# Designing a minibinder against CB1 cannabinoid receptor-interacting protein 1

A tryptophan in a surface loop is the landmark of this site on human CB1 cannabinoid receptor-interacting protein 1. Near it lie a histidine, a tyrosine and a cluster of positively charged side chains. The design facing them is a 94-residue helical minibinder.

Target sequence: MGDLPGLVRLSIALRIQPNDGPVFYKVDGQRFGQNRTIKLLTGSSYKVEVKIKPSTLQVENISIGGVLVPLELKSKEPDGDRVVYTGTYDTEGVTPTKSGERQPIQITMPFTDIGTFETVWQVKFYNYHKRDHCQWGSPFSVIEYECKPNETRSLMWVNKESFL

Starting binder sequence: GSEEEEFLEEEFELPGIPEKDRKVLRALAKDYKARNVDDLDDMFQELEDKFEKLEKKAKKGELTPKERRLLKRKKMVERAERAVAEWFKRKNQQ

In silico complex, binder last:
């Protein structure tokens, strides 16, 4: 792989299966810690869709909270110069988050030859009997990232994160 | 901006929620410092945990008067919770 791109745009979408439903987030009630908390259900299967620009970039997996998600090339989009990868994130065996707590989970996605995308999601995991509460919030389709690979090709600096 | 810190007026308007349930929600939100509808999730989870503890204390005959009064309101709280759940379903699906 030749040139180091000056900018990488990627997006990560999660859709709960089998009904392909949206994921929800909430803004925490603490004014000074107004972080967005992603709400996920335990014992569930999520379709993961990763779109990457430029389309020449390659990934093989994404790690979500220590769970390795193999990514398969799905397509290249003719508009926007993006490549699309898909996988499945399984939350079987994840312990529900205790009341009043949040769980930071590490997101890691190594690129071939340009470094690793790393970020942390603030998450709350709900068990099945709290599935209604898991939907109390704002739905989002995708989290978009704007990143810059460093010169040593070891890490990407995240410039921007947006929930859409 | 000074306006960002002062105006909390719209957060607890839940159209389609019966007034009886809205009164319960406002009282609980004040006690639990819930500032918007998204905070209600955490509030009801804390209440559920508290009711479980109170029920265990009640079996031992160890409730304070304040705790006994709160436990008597459990069904009213659960009804308000169901009203909020129904509101979110309408908001998110319709």

In the starting design, the binder surrounds that tryptophan, target W136, with residues from helices 3 and 4, including F44, V84, A85 and F88. On helix 3, binder D41, D42 and E48 form salt bridges with the target's basic side chains.

Every structure here is modelled and every verdict on binding is a prediction drawn from it, with nothing measured. Each variant mutates the current lead, meaning the best binder so far, and is compared with it.

## Helix 3 and the loop before it

Q: Does E6->A/Q45->E reduce the binder's affinity for the target?

A: No, predicted affinity seems steady, and the starting design remains the current lead. Binder position 6, on helix 1, makes no lasting contact as either glutamate or alanine. On helix 3, Q45 rests against target S99 and hydrogen-bonds to target K124. E45 stays against S99 and uses its negative charge to form salt bridges with target K124 and K130. Elsewhere, binder L40 loses touch with target W136, so gains and losses may offset each other.

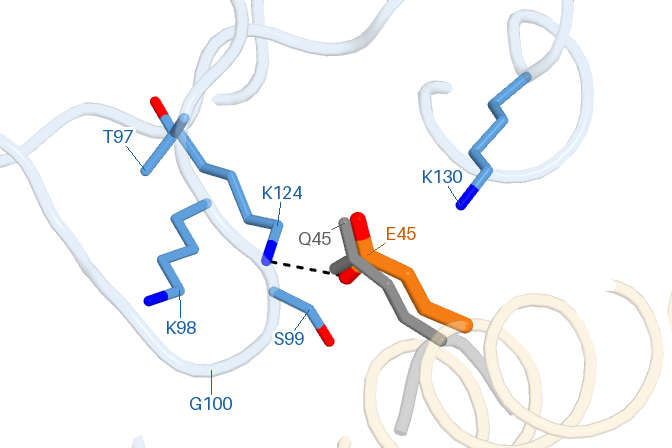
Q45->E near target S99, K124 and K130, with the old side chain in gray, the new one in orange and target residues in blue. In every panel, a dashed line is a polar contact in that particular model; a bond that most other predictions lack is treated as absent in the text.

Q: In your view, does N36->Q make the binder stick better to the target?

A: Yes, it improves predicted binding, and this variant becomes the current lead. Binder N36 sits in the loop before helix 3 and has no stable partner on the target, whereas Q36 hydrogen-bonds to the backbone of target V27. Glutamine carries the same amide on a side chain one carbon longer, which probably supplies the necessary reach.

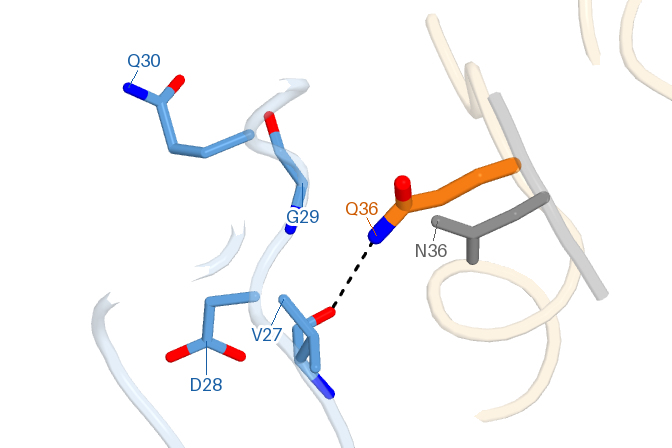
N36->Q beside target V27, D28, G29 and Q30.

Q: Suppose D41->H is introduced. What happens to binding?

A: Predicted binding decreases, so the current lead keeps D41. This helix 3 aspartate forms salt bridges with target K26 and K39, hydrogen-bonds to target Y126, and lies against target H133 and W136. Histidine still touches Y126 and hydrogen-bonds to H133, but the salt bridges disappear. The binder also shifts on the target, and its Q36 loses the bond to target V27. A larger, mostly neutral ring seems a poor substitute for a compact acid beside these lysines.

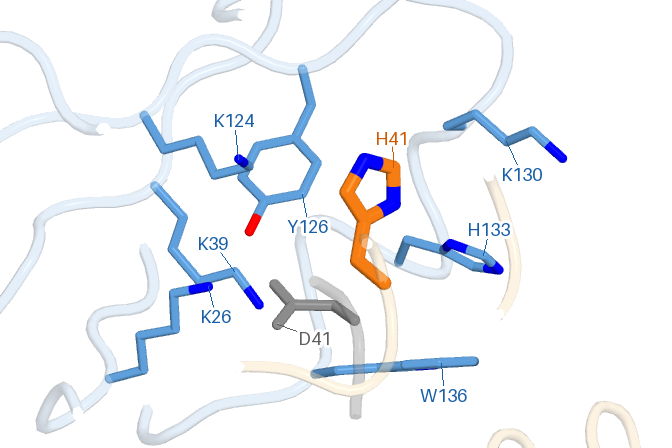
D41->H among target K26, K39, Y126, H133 and W136.

Q: Does binding to the target get worse or better with the D42->E variant?

A: Most likely neither, according to the prediction, and the mutation is not kept. Binder D42, on helix 3, pairs with the positive charges of target K26, R102 and K124, while sitting close to the negative charge of target D28. The longer glutamate preserves those salt bridges, touches target S99 and hydrogen-bonds to the backbone of target G100. These additions bring no clear benefit, suggesting that either acid serves this basic cluster about equally well.

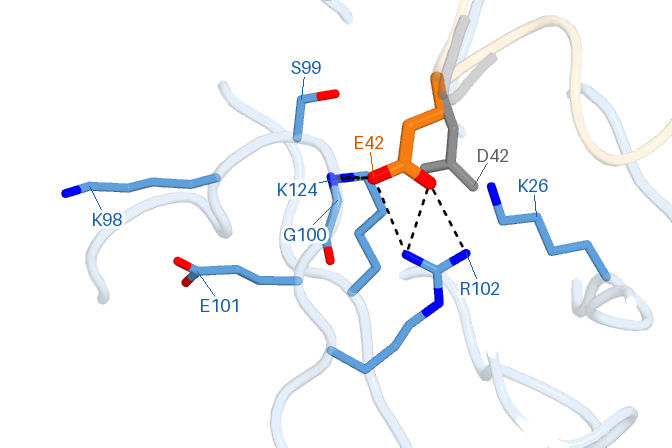
D42->E with target K26, S99, G100, R102 and K124.

## Helix 2 and the acidic face of helix 3

Q: Is A29->L bad news for binding?

A: It is predicted to be neither good nor bad, and the current lead is unchanged. Binder position 29 lies on helix 2, where neither alanine nor leucine keeps up any contact with the target. A larger hydrophobic side chain can help when it has a surface to cover, but this one apparently finds none on the target.

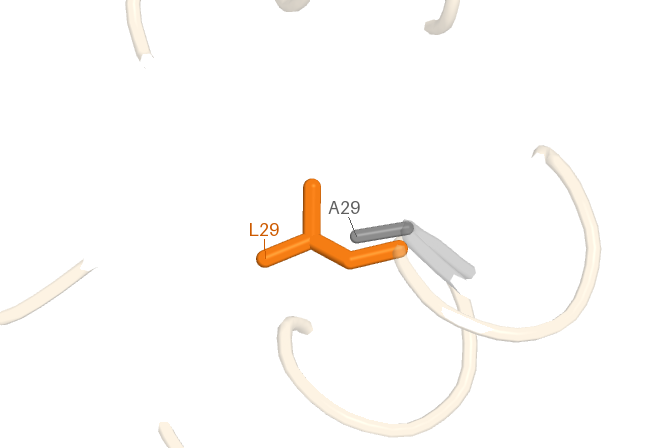
A29->L, with no target residue near enough to be drawn.

Q: What impact does D21->E have on the binding strength of this binder?

A: Predicted binding strength is essentially unaffected, so D21 stays. This helix 2 position does not engage the target with either acid. Some contacts appear elsewhere, including a salt bridge between binder E46 and target R31, but they do not add up to an improvement.

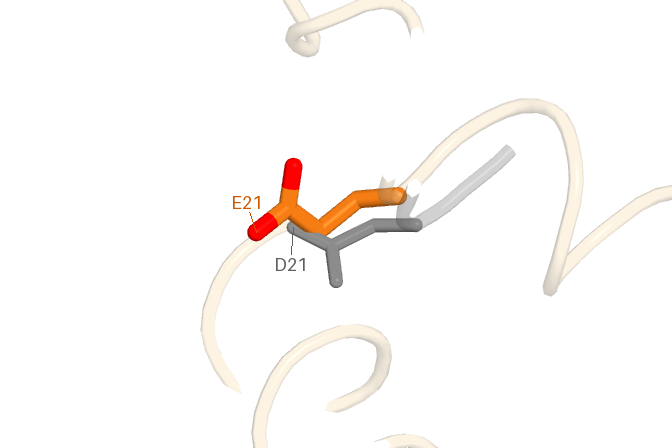
D21->E, with no target residue close enough to appear.

Q: Does D41->Y reduce the binder's affinity for the target?

A: Yes, predicted affinity falls sharply, and the variant is set aside. The binder can no longer be placed reliably on the target, so there are no new contacts to interpret. Tyrosine lacks the charge that binder D41 offers to target K26 and K39, and its ring is probably hard to accommodate beside target Y126 and H133. Together with the histidine result, this suggests a need for small size, negative charge or both.

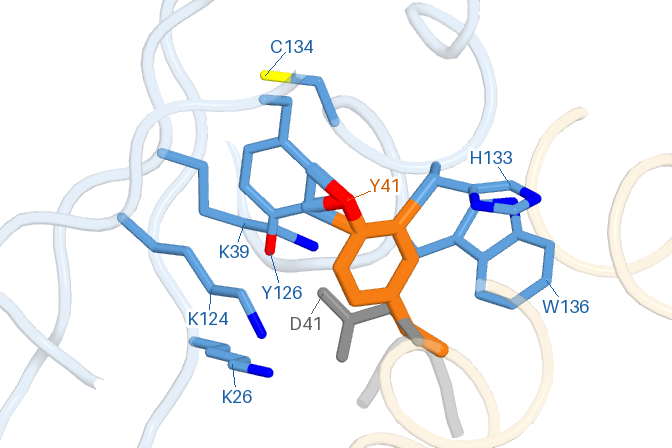
D41->Y among target K26, K39, Y126, H133 and W136.

## Helices 3 and 4 around the tryptophan loop

Q: Would you expect F88->W to make the binder stick better?

A: No, modelled binding stays roughly where it was, and the current lead does not change. Binder F88, on helix 4, leans against target W136. The broader tryptophan ring keeps that contact and extends to target G137. Nearby, binder N92 trades a hydrogen bond to the backbone of target Q135 for one to G137. The loop appears to accept either aromatic side chain.

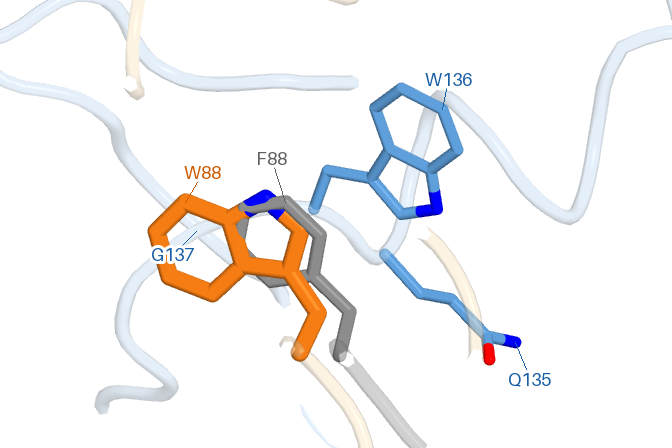
F88->W beside target Q135, W136 and G137.

Q: If D31->E/Q45->E is introduced, what happens to binding?

A: Predicted binding increases slightly, and both mutations enter the current lead alongside Q36. Binder position 31, on helix 2, has no persistent target contact before or after. At position 45, the hydrogen bond to target K124 becomes a salt bridge, and contact with target S99 remains. Binder F88 also reaches target G137. The new charge pair is a plausible contributor, but it cannot be credited alone: the mutations arrive together, and Q45->E gives no gain when paired with E6->A.

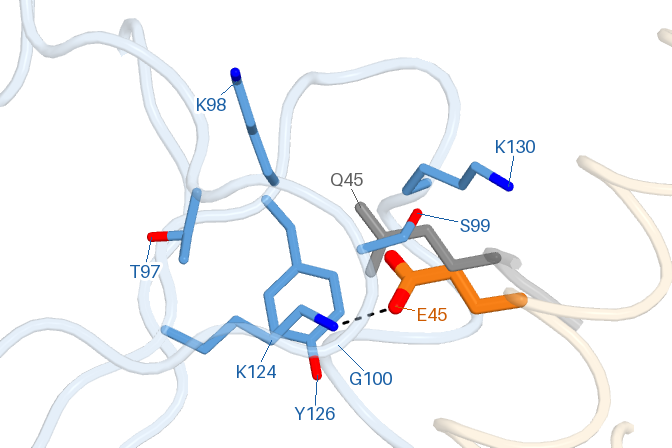
Q45->E near target S99, K124, Y126 and K130.

Q: Can you tell whether binding gets worse or better with E81->Y/K91->Y?

A: Worse, the prediction says, and neither helix 4 mutation is kept. Binder E81 hydrogen-bonds to target H133 and touches target W136, while Y81 touches both without the hydrogen bond. Binder K91 bonds to the backbone of target G137, while Y91 lies against target R31 and F32 instead. Helix 3 is affected too: D41 loses its hydrogen bond to target Y126, and E48 its salt bridge to target K130. This variant alone cannot show how much each tyrosine costs.

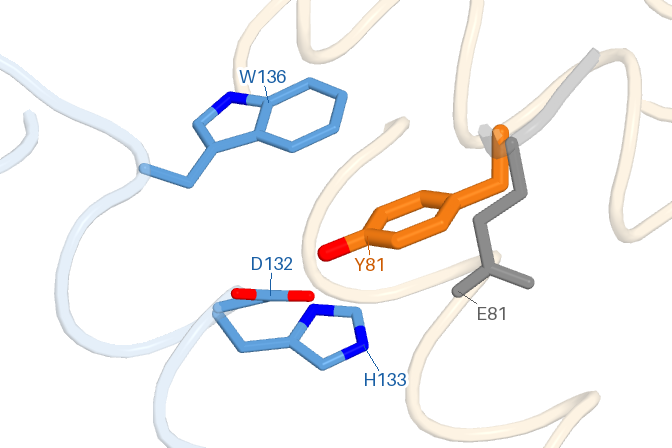
E81->Y beside target D132, H133 and W136.

Q: Is F88->W bad news for binding now that the current lead carries E31 and E45?

A: No, it is modestly good news: predicted binding improves slightly, and W88 joins the current lead. Both the old and new rings contact target W136 and G137. Meanwhile, binder D41 loses contact with W136, and binder N92 loses its bond to target Q135. Tryptophan may cover the loop a little more fully, but the contacts do not explain the gain. Since the same mutation is neutral in the earlier lead, its benefit looks small and may depend on context.

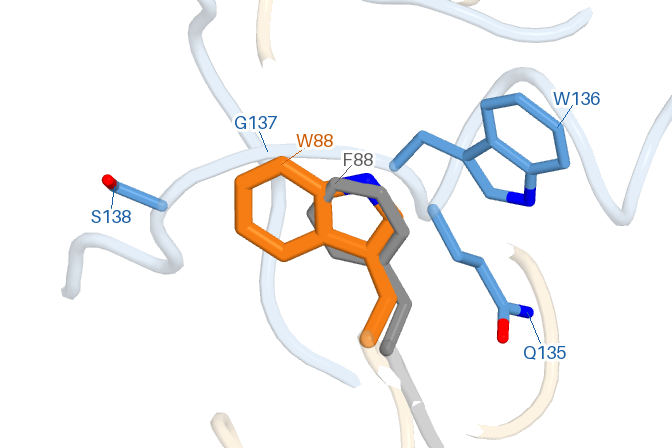
F88->W with target Q135, W136, G137 and S138.

Q: What is the impact of D41->V/W88->N on binding strength?

A: Predicted binding strength decreases greatly, and the current lead stands. Binder V41 touches target K26, H133 and W136, but cannot make the aspartate's salt bridges or side-chain hydrogen bonds. Binder N88 bonds to the backbone of target Q135 and G137, but gives up the aromatic contact with W136. Binder Q36 and D38 also lose their bonds to target V27. The result fits the other losses at position 41, although the effects of the two mutations cannot be separated.

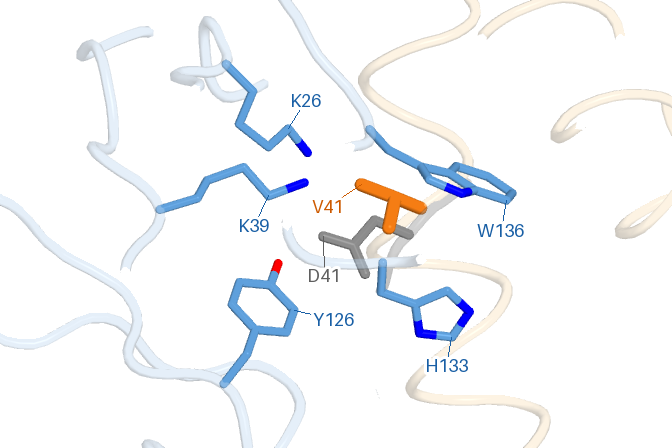
D41->V among target K26, K39, Y126, H133 and W136.

## Helix 4 beside target H133

Q: Does E81->Y on its own reduce affinity for the target?

A: Yes, predicted affinity seems to decrease, so the current lead keeps E81. Tyrosine maintains contact with target W136 but loses the hydrogen bond to target H133, and binder D41 no longer rests against target Y126. This shows that Y81 is unfavorable even without Y91. The missing bond or the bulk of the ring could be responsible.

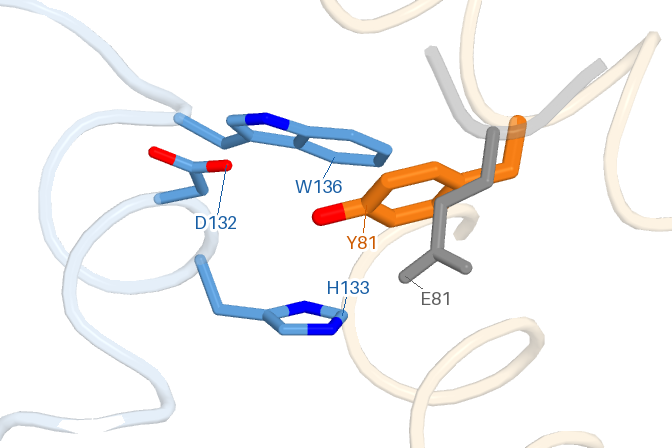
E81->Y with target D132, H133 and W136.

Q: Does E81->L make the binder stick better to the target?

A: No, predicted binding stays about where it was, and the mutation is not carried forward. Like tyrosine, leucine touches target W136 and makes no hydrogen bond to target H133, yet it carries no clear penalty. Losing that bond is therefore unlikely to explain the tyrosine result by itself. More probably, the large, rigid ring fits poorly where a smaller side chain is tolerated.

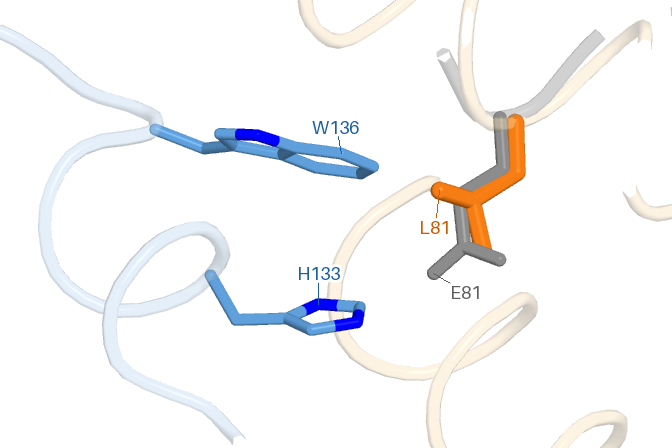
E81->L beside target H133 and W136.

## The whole interface

The best design overall carries D31->E/N36->Q/Q45->E/F88->W. It is predicted to bind far better than the starting design, with moderate confidence in the modelled interface.

Final binder sequence: GSEEEEFLEEEFELPGIPEKDRKVLRALAKEYKARQVDDLDDMFEELEDKFEKLEKKAKKGELTPKERRLLKRKKMVERAERAVAEWWKRKNQQ

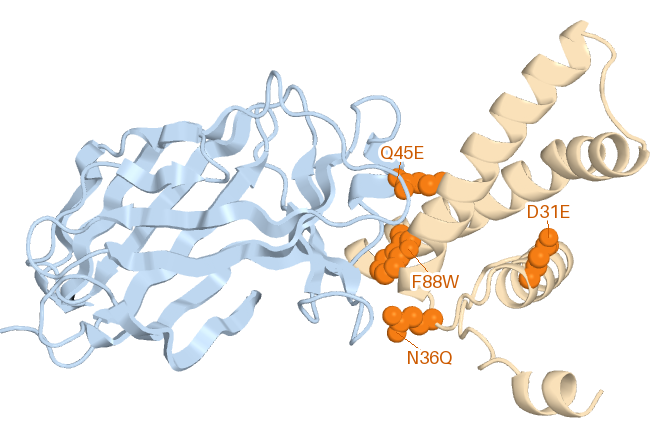
The final complex, with the target in pale blue, the binder in pale orange and the side chains that differ from the start as orange spheres.

The predictions favor an acidic helix 3 facing the target's basic cluster. The clearest preference is for aspartate at binder position 41, where it meets target K26, K39, Y126 and H133. Position 42 can use either acid to engage target K26, R102 and K124. Glutamate at position 45 also pairs with K124, though its separate benefit is unproven. In the preceding loop, glutamine at position 36 is favored over asparagine and reaches the backbone of target V27.

Around target W136, the modelled interface keeps a hydrophobic surface formed by binder F44, V84 and A85, none of them varied here, and an aromatic ring at position 88, where tryptophan has at most a slight edge. Position 81 accepts glutamate or leucine. The single mutations on helix 2, away from the target, offer no predicted gain. The predictions argue against tyrosine at position 81 and, above all, against replacing the compact negative side chain at position 41 with a bulky or uncharged one.